# Substitutions in a minibinder against a UspA domain-containing protein

The target is a UspA domain-containing protein.

Target sequence: MHYFAGTASVHTTAAICDYLDERATATDTVTVVAVTPPGDPTARRDAQEALNVAPVRLATVGEINTELREDDGEPAEVLLETAAAADVDELVIASVDGISNESAAVGSTAHAVLEAATLPVVVVPGPEL

Starting binder sequence: SVLVSYGGVQVRLRIEVRPGEEPDKVTLYAEIADLRGNVLAIVSWPLDLSKYSEAEIRRKVEEFLAMVEANARRVARVLRAAQ

This is the structural model for those sequences.
């Protein structure tokens, strides 16, 4: 299977990896994508740090790809467009958009993905309930 | 919705079949929440009923329910660790 994950933070990537470590195997592919505004070096660095978590945590997965997308579009739309360009079997996102201590609610990006997606979506719990 | 217990931790499940805009397209949908109603996980599977036999649809529903249970157990583990 090809799993496709969207992340905005190290917290989010870690939560997604906790799910994928139990689900994905040595025959599977995982692609992790972070979306940032163009021309924002701080956002780019933070996104790269978030993406770097995946290869470390998912060492048993057959193929791990990370992708940083610099795009002015809405994160949910960019994520879905990126997933549609790939042959993806499942989209994985976290319940909280990088906010750990103050919300257990599903974020606006997750709601937008759920409303527009035409493929299986799993929203996983964030690391701070 | 129903309450389910895993390792002494309760989670709330809401499972439904949501109609799509086309007659044969539905979404198998589940929310997994804490006791306060905060939704912590979602499993959402779009399904085109026109592509499958009745037996195949049954197997896909069973697979979806297994995924919901797996995610409910995960949410319970997360909630227990936060105690």
């Amino acid at each position: 299977m090809h799993y496709f994950a969207g992340t905005a933070s190290v917290h989010t990537t870690a939560a997604i990896c906790d799910y994928l470590d139990e689900r994905a195997t040595a025959t599977d592919t995982v692609t992790v994508v972070a979306v940032t505004p163009p021309g924002d070096p701080t956002a780019r660095r933070d996104a790269q740090e978030a993406l770097n978590v995946a290869p470390v945590r998912l060492a048993t997965v057959g193929e791990i790809n990370t992708e940083l997308r610099e795009d002015d579009g809405e994160p949910a739309e960019v994520l879905l467009e990126t997933a549609a360009a790939a042959d993806v079997d499942e989209l994985v996102i976290a319940s909280v958009d990088g906010i750990s201590n103050e919300s257990a609610a599903v974020g606006s990006t997750a709601h937008a993905v759920l409303e527009a997606a035409t493929l299986p979506v799993v929203v996983v719990p964030g690391p701070e309930l | 919705s129903v309450l389910v217990s895993y390792g002494g931790v309760q989670v709330r499940l809401r499972i439904e079949v949501r109609p799509g805009e086309e007659p044969d397209k539905v979404t198998l949908y589940a929310e997994i929440a804490d006791l306060r109603g905060n939704v912590l996980a979602i499993v959402s599977w779009p399904l085109d009923l026109s592509k499958y036999s009745e037996a195949e649809i049954r197997r896909k529903v069973e697979e979806f329910l297994a995924m919901v249970e797996a995610n409910a157990r995960r949410v319970a583990r997360v909630l227990r660790a936060a105690q």

All structures and outcomes here are computed, not measured by experiment.

## A41G + M67E

Binder A41, in strand 4, grazes target V123 and P125, while M67, in the binder's helix, rests against target Y19 and R23. Predicted binding is enhanced by A41G + M67E, and this mutant becomes the working design.

E67 keeps both contacts and adds a salt bridge to target R23, while G41 grazes only target V123. Binder N71 gains a hydrogen bond to the backbone of target V123, and binder V78 loses target L129. Charge pairing or a closer fit around glycine may help, but the two effects cannot be separated.

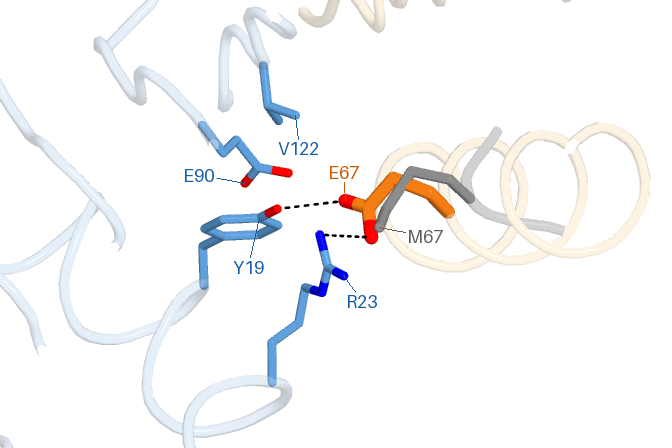
M67E beside target Y19, R23 and E90, with the old side chain gray, the new one orange and target residues blue. Throughout, dashed lines are the polar contacts of just the one model drawn; some don't hold up in repeat predictions, and the text doesn't count them.

## L65M

Binder L65, in the helix, makes no lasting target contact. The predicted affinity of L65M, set against the working design, comes out about even, and leucine stays.

M65 also lacks a steady partner, which probably explains the tolerance. A backbone hydrogen bond appears between binder V39 and target V106 without evident benefit.

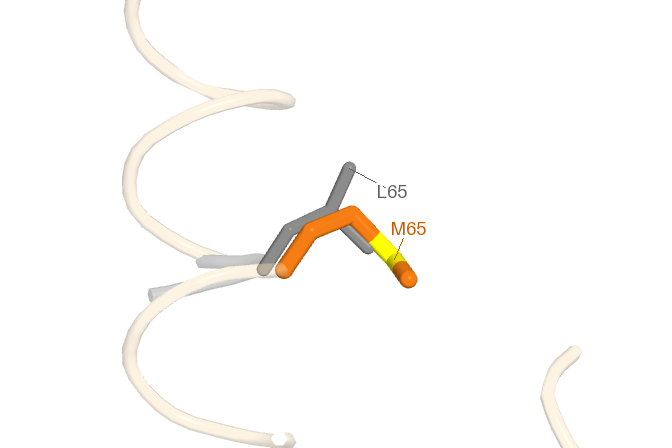
L65M, with no target residue near enough to draw.

## N71D

Binder N71 reaches from the helix to hydrogen-bond with the backbone of target V123. With N71D, modelled binding deteriorates sharply relative to the working design.

D71 trades that bond for a salt bridge to target R23, and binder E67 now lies near the like-charged target E90. Aspartate cannot donate a hydrogen bond as asparagine does, and the new charge pair apparently fails to compensate.

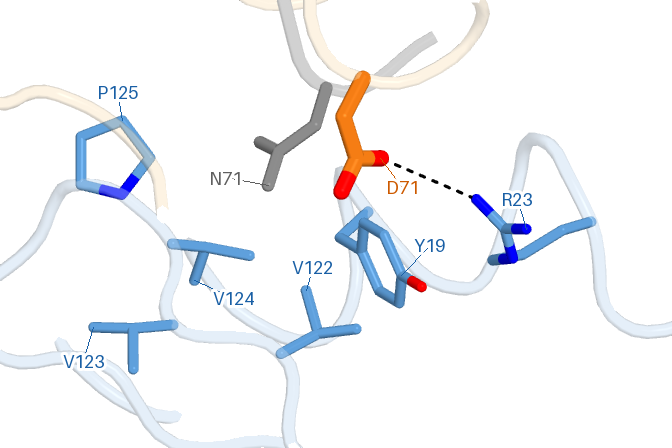
N71D near target Y19, R23 and V123.

## L79F

Binder L79, near the end of the helix, has no steady target partner in the working design. The expected effect of L79F is that binding gets much weaker.

F79 finds no partner either, so the contacts do not explain the loss.

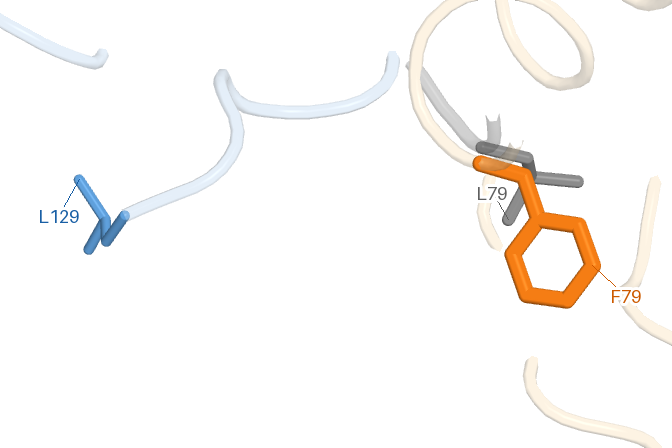
L79F near target L129.

## I42W

Binder I42, in strand 4, lies against target L114 and V123 and shares a backbone hydrogen bond with the latter. I42W is predicted to be unfavorable for binding.

W42 preserves these interactions and also reaches target S95. Its large ring may suit this hydrophobic patch less well than a compact, strand-favoring side chain.

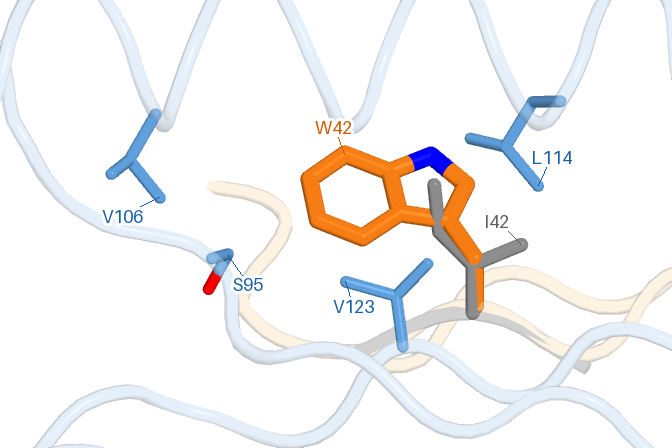
I42W among target S95, V106, L114 and V123.

## V78H

Binder V78, in the helix, touches target P125. According to the prediction, V78H binds about as well as the working design, which keeps valine.

H78 touches the same proline, suggesting that this site has room for a larger, more polar residue.

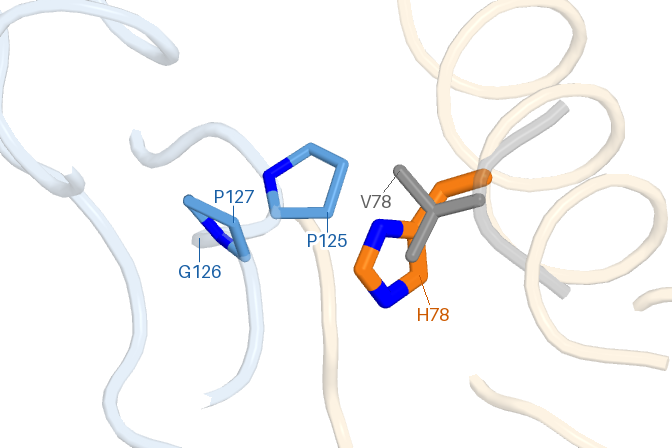
V78H beside target P125, G126 and P127.

## S44D

Binder S44, in strand 4, pairs through its backbone with target V121. Computed binding is greatly diminished by S44D.

The mutant cannot be placed reliably on the target. Aspartate is a poor strand former, and its charge would probably be costly beside a hydrophobic surface.

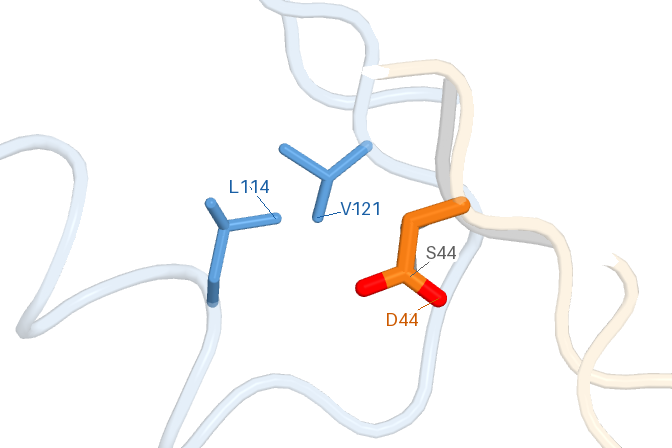
S44D overlaid on the earlier design's pose, near target L114 and V121.

## S44I + V75I

Binder S44 makes its backbone bond to target V121, while V75, in the binder's helix, contacts target P125. The predicted affinity of S44I + V75I comes out behind that of the working design.

I44 keeps the bond and adds packing with target L114 and V121, and I75 still meets target P125. However, binder R74 and V78 lose that proline, and binder N71 loses its bond to target V123. Extra bulk at either site may displace the helix.

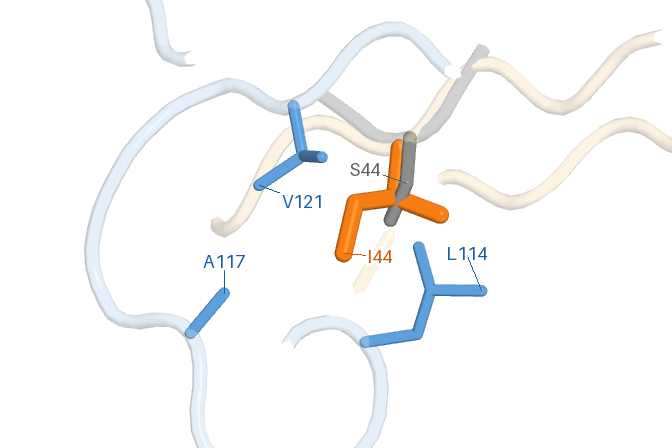
S44I beside target L114, A117 and V121.

## S44W + P46Y

Along strand 4, binder S44 pairs with target V121, and binder P46 nestles against target T118, L119 and P120. With S44W + P46Y, predicted binding deteriorates severely.

No dependable bound arrangement emerges. Aromatic rings could crowd the paired strands, though either substitution might be responsible.

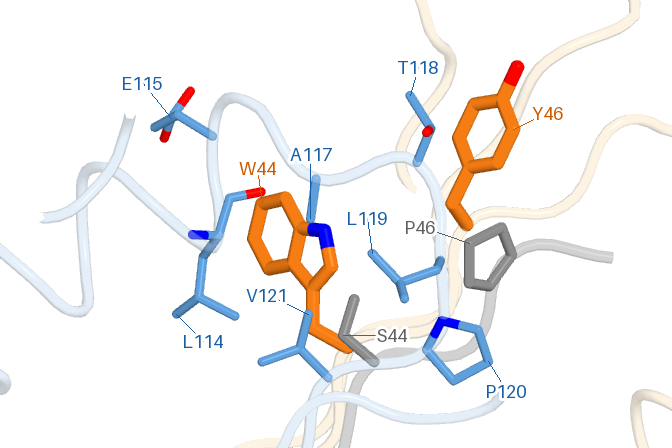
S44W + P46Y near target L114, T118, L119, P120 and V121.

## L79V

Binder L79, late in the helix, lacks a persistent target contact. The expected effect of L79V is that binding gets neither appreciably stronger nor weaker, so leucine remains.

V79 likewise makes no steady contact. The position seems to accept a smaller aliphatic residue more readily than phenylalanine.

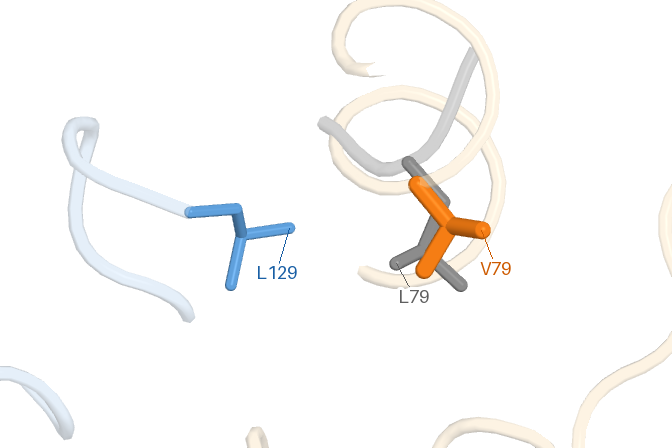
L79V near target L129.

## I42M

Binder I42 presents its branched side chain to target L114 and V123. The prediction for I42M is unfavorable relative to the working design.

M42 retains those contacts and the backbone bond, and adds target V106, which also forms a backbone hydrogen bond with binder V39. The cost of ordering a flexible methionine may outweigh these additions.

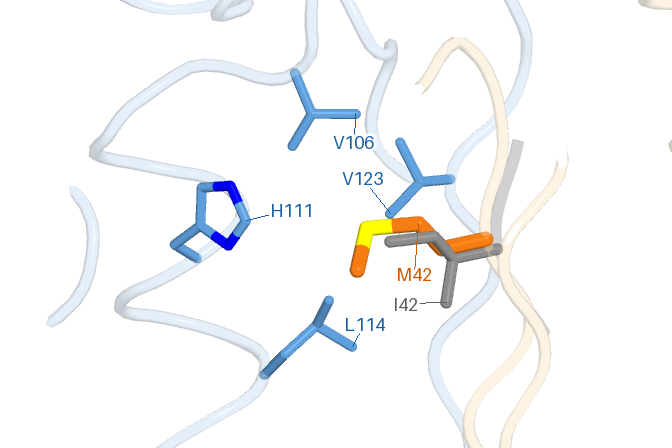
I42M among target V106, H111, L114 and V123.

## I42L

Binder I42, against target L114 and V123, is next exchanged for its isomer. According to the prediction, I42L binds worse than the working design.

L42 has the same partners and backbone bond, which points to shape. Isoleucine branches at the β-carbon, a feature that favors strands, whereas leucine branches one carbon farther out.

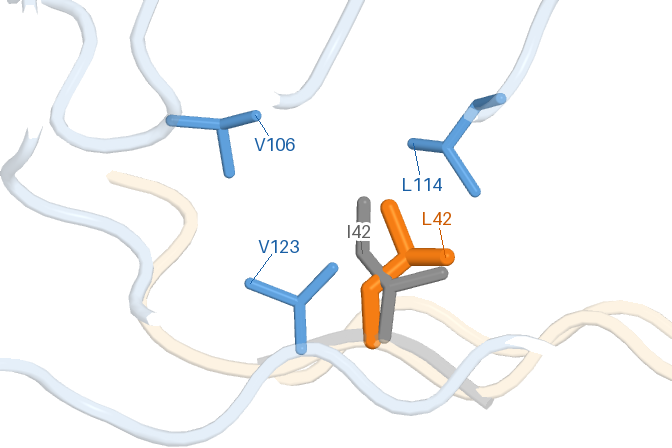
I42L beside target V106, L114 and V123.

## K51E + V78I

Binder K51 sits in a loop without a steady target partner, and binder V78 touches target P125 from the helix. Modelled binding is diminished by K51E + V78I.

E51 gains no partner and I78 still touches the proline, so the contacts neither explain the loss nor assign it to one substitution.

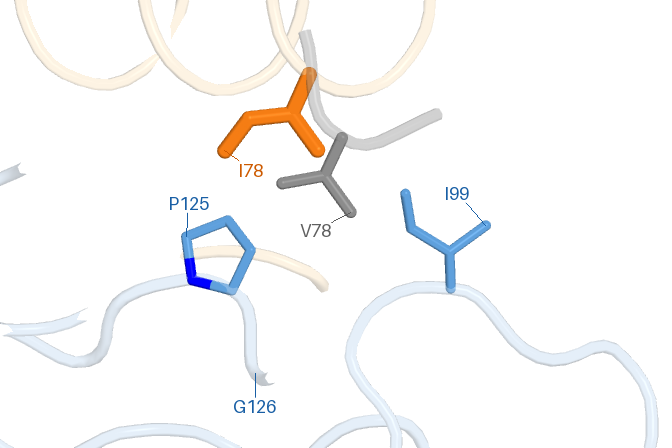
V78I near target I99, P125 and G126.

## V43F + R77N

Binder V43, in strand 4, brushes target V121 and V122, while R77, in the binder's helix, forms a salt bridge with target E22. The predicted affinity of V43F + R77N comes out far behind that of the working design.

The mutant's position on the target is uncertain. Phenylalanine may wedge the strands apart, and losing the salt bridge may also contribute.

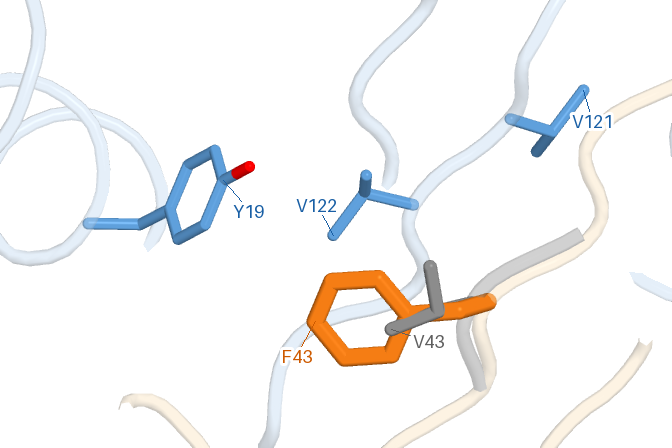
V43F near target Y19, V121 and V122.

## I42V

Binder I42, which meets target L114 and V123, is shortened by one carbon. With I42V, predicted binding improves, and the substitution joins the working design.

V42 keeps both contacts and the backbone bond to target V123. Since tryptophan, methionine and leucine all trail isoleucine, this strand position probably prefers β-branching, with the smaller valine fitting most easily.

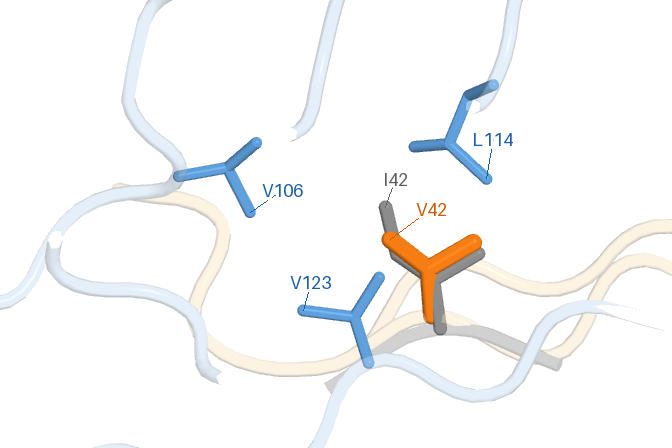
I42V beside target V106, L114 and V123.

## R74L

Binder R74, in the helix, lies against target Y19 and P125 and forms a salt bridge with target E22, but is also near the positive target R23. The expected effect of R74L is that binding gets stronger, and it is carried forward.

L74 contacts target D18, Y19 and P125. Binder V43 now settles against target V122, while binder E67 leaves target Y19 and sits near target E90. Nonpolar packing and relief of repulsion from target R23 may be worth more than the lost salt bridge.

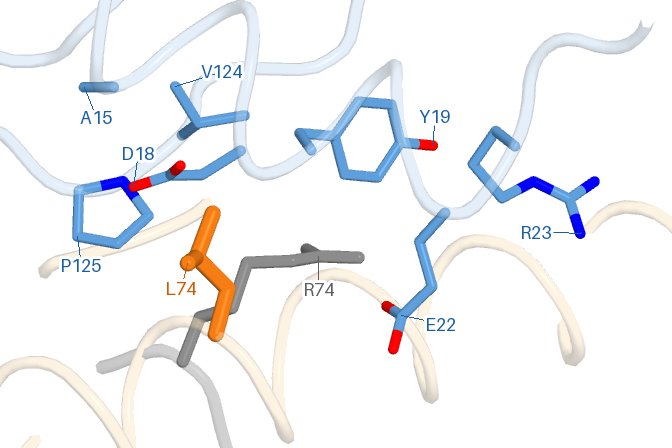
R74L among target D18, Y19, E22, R23 and P125.

## G41Y + E67V

Binder G41, in strand 4, only skims target V123, and binder E67 lies near the like-charged target E90. G41Y + E67V is predicted to be highly unfavorable.

No trustworthy complex is obtained. Tyrosine may not fit where glycine approaches the target, although an effect of E67V cannot be excluded.

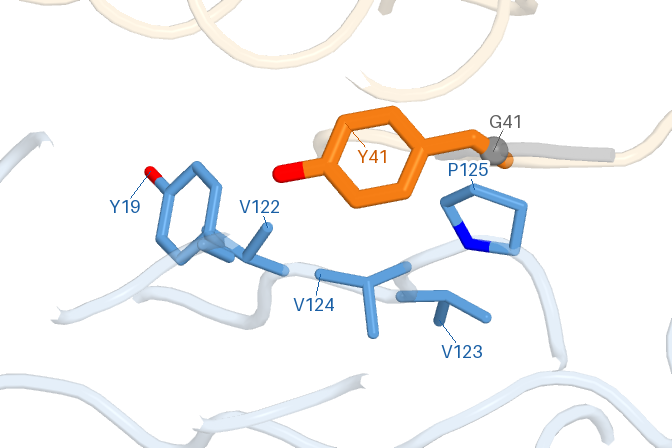
G41Y overlaid on the earlier design's pose, near target Y19, V122, V123, V124 and P125.

## L40F + G41A

In strand 4, binder L40 rests on target L129 and binder G41 skims target V123. According to the prediction, L40F + G41A binds far worse than the working design.

F40 meets target P125 instead, and A41 grazes target V123 and P125. Binder E67 gains a hydrogen bond to target Y19, but binder V39, V43 and N71 lose their interactions with target V106, V122 and V123, respectively. Such scattered losses suggest that one or both larger side chains unseat the strand.

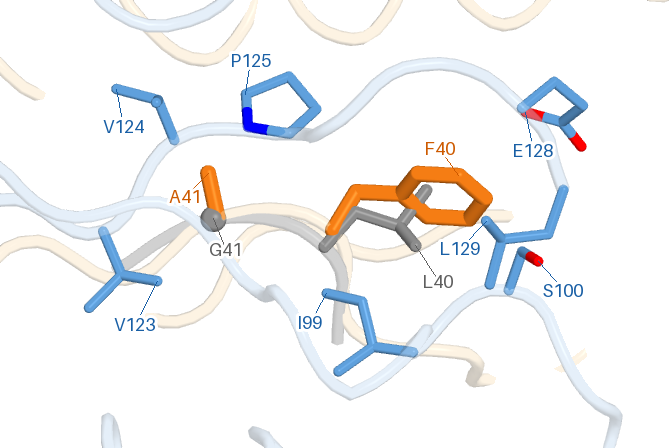
L40F + G41A near target V123, P125 and L129.

## The final design

The best design overall carries A41G + I42V + M67E + R74L. It is predicted to bind far better than the starting binder, and its interface is modelled with confidence.

Final binder sequence: SVLVSYGGVQVRLRIEVRPGEEPDKVTLYAEIADLRGNVLGVVSWPLDLSKYSEAEIRRKVEEFLAEVEANARLVARVLRAAQ

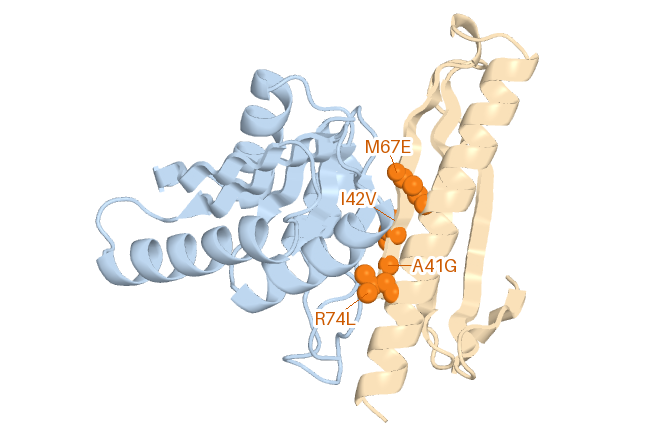
The final complex, with the target pale blue, the binder pale orange and side chains that differ from the start as orange spheres.

## What this target wants from a binder

The predictions favor a binder strand that pairs, through the backbones of positions 42 and 44, with target V123 and V121. Nonpolar contacts flank this pairing: binder V39 and L40 meet target V106 and L129, while binder W45 and P46 cover the target loop around P120. Binder position 42 does best with a small β-branched side chain. Glycine at 41, valine at 43 and serine at 44 also appear preferable, although most of that evidence comes from paired substitutions.

On the binder's helix, the predictions favor asparagine at 71 to bond with the target backbone, leucine at 74 against target Y19 and P125, and valines at 75 and 78 beside that proline, with histidine tolerated at 78. The value of binder E67 is less certain, because it arrives together with G41 and its salt bridge is absent from the final model.

The predictions disfavor bulky side chains along the binder's pairing strand, aspartate at 44 or 71, and phenylalanine at 79. Extra contacts or salt bridges alone do not ensure better predicted binding; a compact fit that preserves the hydrogen bonds to the target backbone appears to matter more.